Antibody variants against the MI domain of CWC22

Our target was the MI domain of the pre-mRNA-splicing factor CWC22 from Eremothecium gossypii. The site was a mostly helical surface, with an exposed tyrosine, several lysines and a short loop.

The target sequence: QYKKQIYLILKGSLTGDEAAHKLLKLRPDASQKATIVEIVVKACAQEQTYTKFYGILAERLCGSHRNWPTSFTNLFRDLYGTLHEFEPNQLRNMGKFWGHMLAADHIGLNLFECVHL

The starting antibody Fv: VH: QVQLVESGGGVVRPGRSLRLSCAASGFTFSDYAMNWVRQAPGKGLEWVAYINYDSSEIYYRDSVKGRFTISRDDSKNTLYLQMNSLRTEDTAVYYCARYGFSDDDDSDDTGLLEVWGLGTTVTVSS VL: DIVMTQSPLSLSVTPGEPASISCRSSQSLLSLGFVDLLDWYLQKPGHSPQLLIYLADLRASGVPDRFSGSGSGTEYTLKISRVEAEDVGVYYCMQGLQPPYTFGQGTKLEIK

This is the structural model for those sequences.
């Protein structure tokens, strides 16, 4: 039910700004933010091609509360250990998404620390 | 209040062309993705084509690829289907349909084909 | 192409009795691990189709609560708890997972 609501917001919004506004209107708690970021990144990965919609959306969320960058960072670390499970198209979309997030400085270079373990 | 009205149907011989129009009113047309769906006489529904709100994503069923072109003119609130090289199997009622999205305030009617037009009939016969 | 198979293709129901229509897909319609991209439509005689159920189990606006959807993966069901005369028409399921988007063959519902 809650996840379906998030899905509908993503698919029904024209821009990342609009989607972010609607998602923030839900007033998600920390656990719900973790759910939202997972759905956002997985929906992005499943697109035929990457669109700036997802980067703009994540940027707006991260600018609204510090728990959003934390949730995206935690998700990145979780997904990094399972990259082999994704198709090449999904990896390309994810790479463009995370590249956007790094360029916008919402997640830090400390993401690469998990590579040395 | 929300309305979609198709036009441009008619009777034509195989190999000819027709252009269907779908006039939209009662909503901000430029905010929505649109579809064409057809129904042959006595048969079921068959999806034909999709175009998103900024025309950056366009999909066709295989049987019409290369012959049909979906397009939109947001300044005229109109969706188009250019149908070239028509075949007898293209005979159908053609519907335009809006990709549904509603603000979550008071509505749960979000789906791929939420609002449908009235249909326009295309007959391809020798 | 994802093949959608409906059963039954025709159904005759006494008013006030329940009706059930099933839809099977040739592959899973479950997306993102939690959302089934399966919609139901009703085409009343002489009318355009109208949305009844979307995402397998959500009722469209204005659809009476006697209509309900269920199922997941490859099998889905539309139920009408008490059929009324206005429910006559052809019911279609449709998958929205990937192009080409495809409909079932239709189920014609008639009143006995």

All structures and binding outcomes here were computational estimates, and none was measured. Numbering ran sequentially along each chain rather than following an antibody scheme, with binder residues marked VH or VL.

At the start, VL L32, F34, V35 and L37 of CDR-L1 gathered around target Y7, joined by VL L55 of CDR-L2. VL D57 formed a salt bridge with target K4. VH D31 and Y53 rested on target L14, and in CDR-H3, VH D105 paired with target K25.

1. Relative to the start, VH D106S+S107G seemed to leave predicted complex formation unaffected. Neither CDR-H3 residue had held a steady contact, and afterward VH G107 only grazed target K22. The pose shifted, giving VH D108 a backbone hydrogen bond with target G12 but placing it near target E18. Repulsion between those acids may have offset the new bond. The starting design stayed.

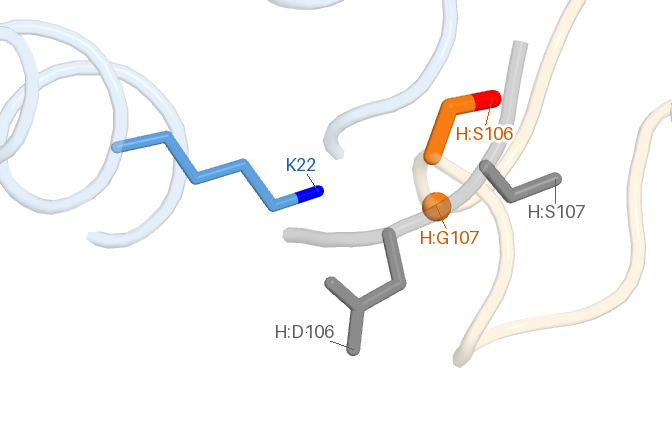
VH D106S+S107G near target K22, with the old binder laid onto the new pose, old side chains in gray, new ones in orange and target residues in blue. Here and below, any dashes link polar atoms that lie close in one sampled model; the text follows the consensus of the predictions, so the two can differ.

2. VH D31N+F101I gave a binder predicted to be on par with the start. VH N31 lay against target L14 as the aspartate had, suggesting that this contact needed no charge. The smaller VH I101 kept the phenylalanine's contact with target G12 but lost target L8, while VH D105 added a backbone hydrogen bond with target K25. Neither substitution was kept.

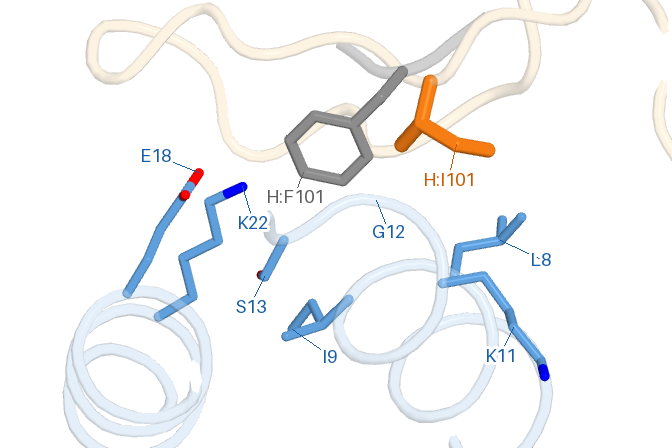
VH F101I beside target L8, G12 and their neighbors.

3. For VH F101L + VL F34W, the direction of predicted binding was sharply downward. VH F101 had touched target L8 and G12, and VL F34 had nestled among target K3, Y7 and I39. The variant could not be placed reliably, so its contacts were unknown. Tryptophan may have been too bulky, but the substitutions were not separated, and both were dropped.

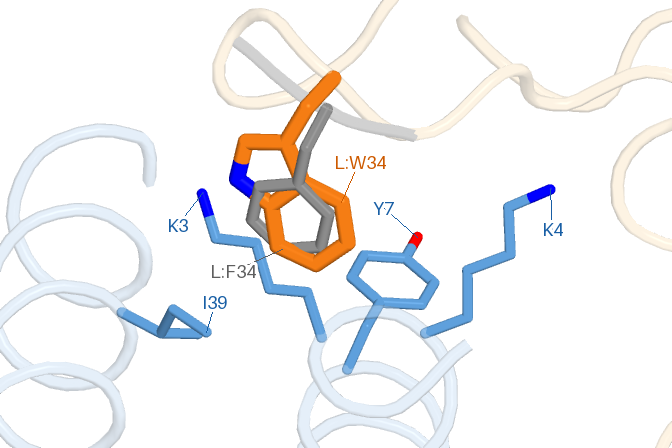
VL F34W with target K3, K4, Y7 and I39.

4. With VH D106S+D108G, affinity for the target was expected to increase. Neither aspartate had a steady partner, and their replacements only brushed the target. In a shifted pose, however, VH S107 hydrogen-bonded to the backbone of target G12, and VH D105 gained a backbone hydrogen bond with target K22. Shedding negative charge and adding a flexible glycine may have let the loop settle near target E18. This became the best design so far.

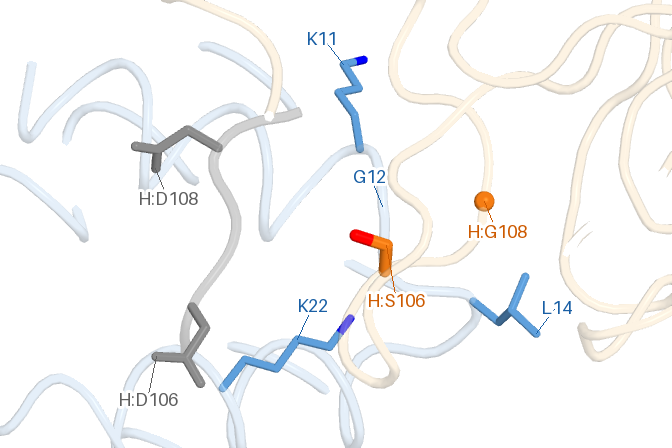
VH D106S+D108G with target K11, G12, L14 and K22, the old binder laid onto the new pose.

5. Next came VH S107G + VL S31L+G96S, computed to be indistinguishable from the best design so far. VH G107 kept the backbone bond with target G12 but lacked the serine's side-chain bonds to target G12 and E18, and VH D105 let go of target K22 and K25. VL L31 traded a hydrogen bond to target Q46 for packing against target Y7 and Q46, while VL position 96 still had no steady partner. Gains and losses may have balanced, and nothing was carried forward.

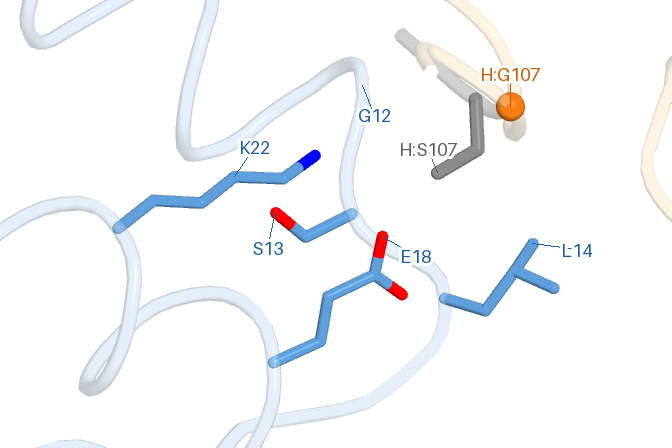
VH S107G with target G12, S13, L14, E18 and K22.

6. Relative to the best design so far, VH S107G alone appeared to make no difference to modelled complex formation. The serine's bonds to target G12 and E18 gave way to glancing contacts. VH D105 again lost its lysine partners, while VH S106 picked up a hydrogen bond to target K22. The loop apparently had comparable alternative arrangements. The substitution was set aside.

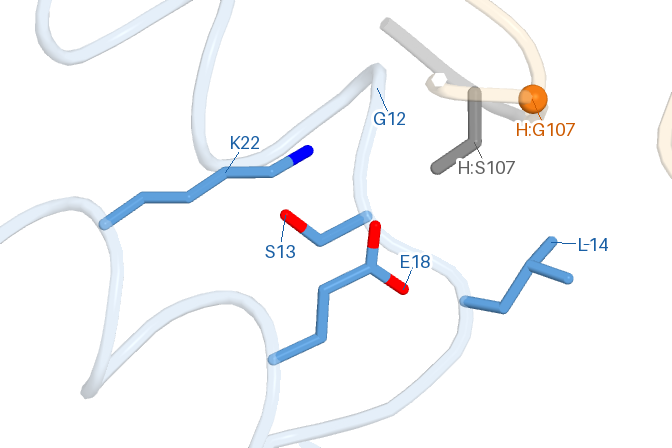
VH S107G beside target G12 to L14, E18 and K22.

7. VH S107Y + VL S31Y+F34D made what was predicted to be a far poorer binder. Hydrogen-bonding serines became large rings, and the ring beside target Y7 and I39 became a charged group. Burying aspartate there would probably be costly, but no dependable pose emerged to show which change mattered. All were discarded.

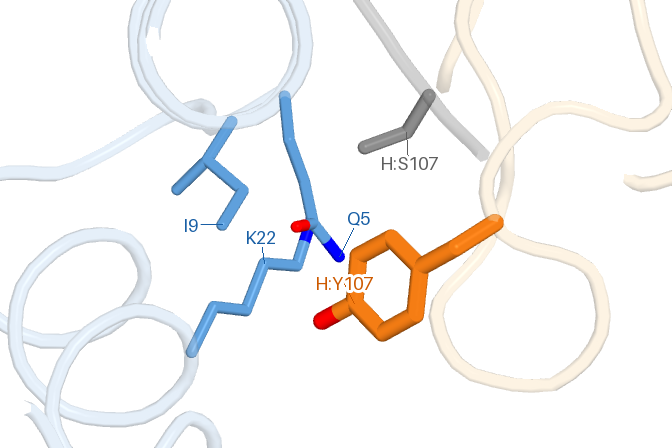
VH S107Y with target Q5, I9 and K22, the old binder superimposed on the new pose.

8. For VH D31Y + VL F34W, computed binding pointed steeply downward. VH D31 had rested on target L14 and VL F34 beside target Y7, but the new arrangement was too uncertain to read. Because step 3 shared VL F34W, the tryptophan was the likelier cause, though it was never tested alone. The step 4 design stood.

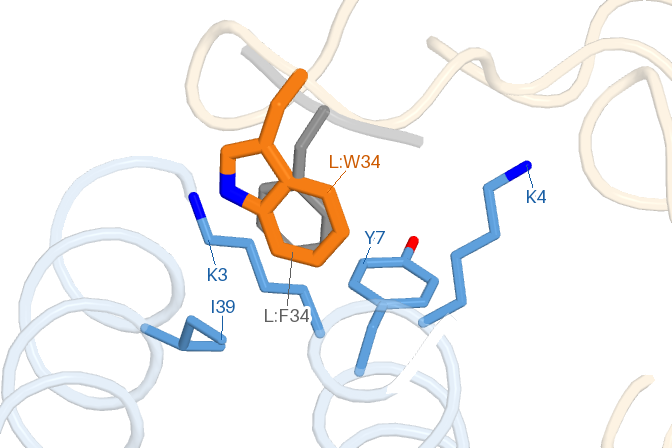
VL F34W near target K3, K4, Y7 and I39.

9. With VL S31L alone, affinity was expected to decrease greatly. Leucine could not supply the serine's side-chain hydrogen bond to target Q46, and no trustworthy pose was found. Yet the same leucine had been tolerated in step 5, so the lost bond could not be the whole explanation. Its effect apparently depended on the accompanying substitutions. The serine stayed.

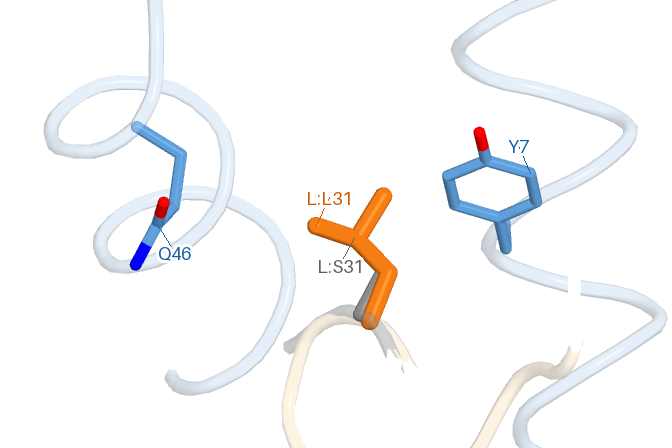
VL S31L with target Y7 and Q46.

10. Then came VH S102E, predicted to bind about as tightly as the best design so far. Neither serine nor glutamate steadily touched the target. The pose moved, bringing VH F101 against target K11 and G12 and VH D103 near the like-charged target E18. VH D105 lost its lysine contacts, and VH S107 its backbone-to-backbone bond with target G12. The added packing may have compensated, but the glutamate was not retained.

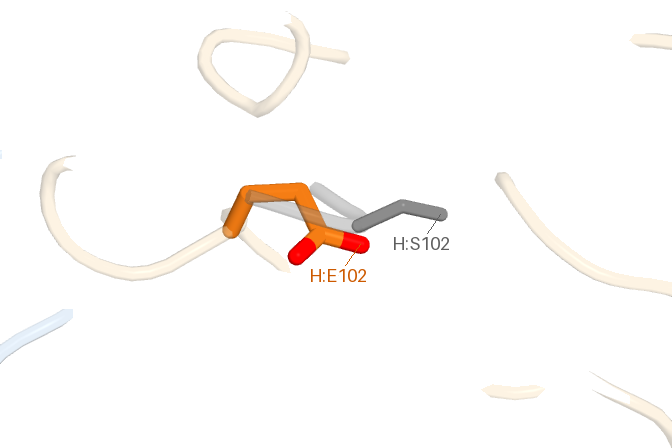
VH S102E, the old binder laid onto the new pose, with no target residue close enough to draw.

11. Relative to the best design so far, VH S107Y + VL F34Y seemed to strongly disfavor predicted complex formation. No reliable structure resulted. Tyrosine may have been too large where VH S107 had met target G12, or the added hydroxyl may have suited the nonpolar contacts of VL F34 poorly. Neither substitution went forward.

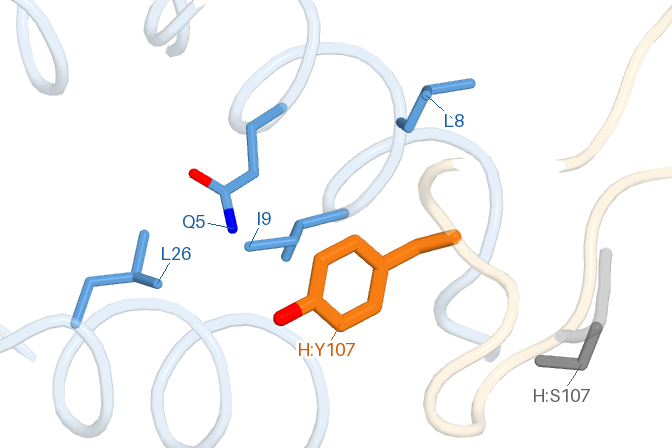
VH S107Y with target Q5, L8, I9 and L26, the old binder superimposed on the new pose.

12. VH G108S + VL L32Q yielded a binder modelled as much poorer. VH G108 had skimmed target K11, G12 and L14, while VL L32 had fitted against target Y7, K42, A43 and Q46. A polar amide in that seat, or a less flexible CDR-H3, could have been responsible, but the new pose was too doubtful to tell. Both were dropped.

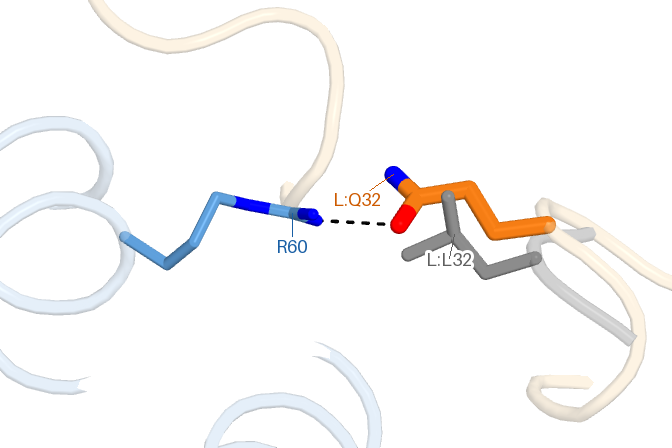
VL L32Q with target R60, the old binder laid onto the new pose.

13. For VH S106D + VL L32T+F34H, the predicted direction of binding was far downward. An acid returned to a lightly contacting CDR-H3 position, and hydrophobic residues flanking target Y7 became smaller and more polar. Weaker packing around that tyrosine was plausible, though the variant's contacts could not be established. The step 4 design remained.

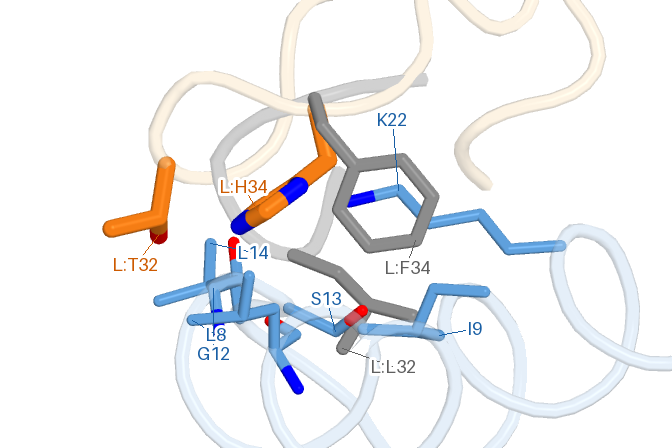
VL L32T+F34H with target L8, I9, G12 to L14 and K22, the old binder superimposed on the new pose.

14. With VH F101V+S107G + VL L37I, affinity was expected to increase. VH V101 gave up the phenylalanine's contact with target L8, and VH G107 only brushed target G12 and S13. VH S106 gained a hydrogen bond to target E18, VH D105 lost its lysine partners, and VL I37 met target Y7 as leucine had. These contacts did not explain the gain. Since VH S107G alone had been neutral, the other substitutions or the combination probably mattered. This became the best design so far.

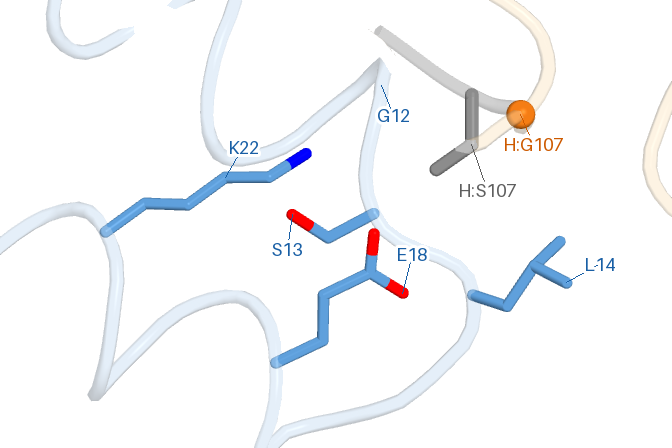
VH S107G near target G12, S13, L14, E18 and K22.

15. Then came VH L112I, predicted to bind more tightly than the best design so far. Leucine and isoleucine both just grazed target L8, so their contacts offered no explanation. Branching closer to the backbone may have helped shape CDR-H3. The substitution was kept.

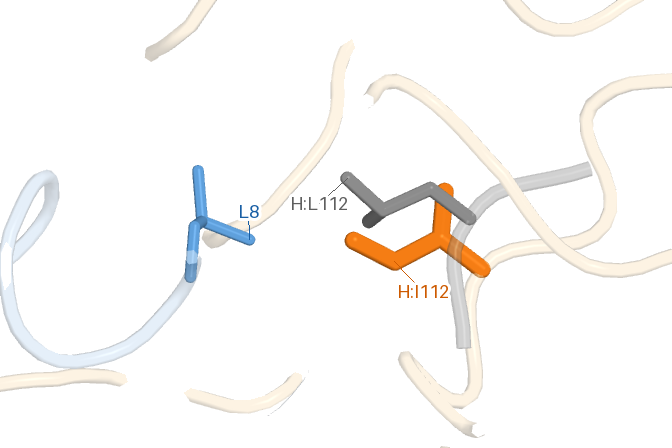
VH L112I beside target L8.

The best design overall carried VH F101V+D106S+S107G+D108G+L112I + VL L37I. It was predicted to bind far better than the start, with moderate confidence in its modelled interface.

Its sequence: VH: QVQLVESGGGVVRPGRSLRLSCAASGFTFSDYAMNWVRQAPGKGLEWVAYINYDSSEIYYRDSVKGRFTISRDDSKNTLYLQMNSLRTEDTAVYYCARYGVSDDDSGGDTGILEVWGLGTTVTVSS VL: DIVMTQSPLSLSVTPGEPASISCRSSQSLLSLGFVDILDWYLQKPGHSPQLLIYLADLRASGVPDRFSGSGSGTEYTLKISRVEAEDVGVYYCMQGLQPPYTFGQGTKLEIK

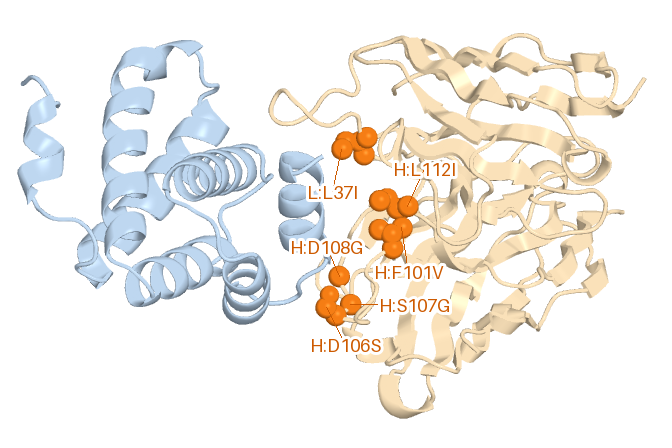
The whole final complex, with the target in pale blue, the binder in pale orange and side chains that differ from the start as orange spheres.

So what did this target want? The predictions favored hydrophobic side chains around target Y7, supplied by VL L32, F34, V35, I37 and L55. Beside them, the best design retained an acid at VL D57 for target K4 and a small hydrogen-bonding residue at VL S31 for target Q46. VL L58 also lay against target K4, and VH D31 and Y53 covered target L14.

In CDR-H3, the predictions favored small, uncharged residues at VH 106 to 108 and isoleucine at VH 112. In the final model, VH S106 hydrogen-bonded to target K22, and the backbone of VH D109 to that of target K11. The predictions argued against VL S31L on its own, and against variants with tyrosine at VH 107, polar residues at VL 32 or any tested replacement of VL F34, although those changes were only ever seen in combinations.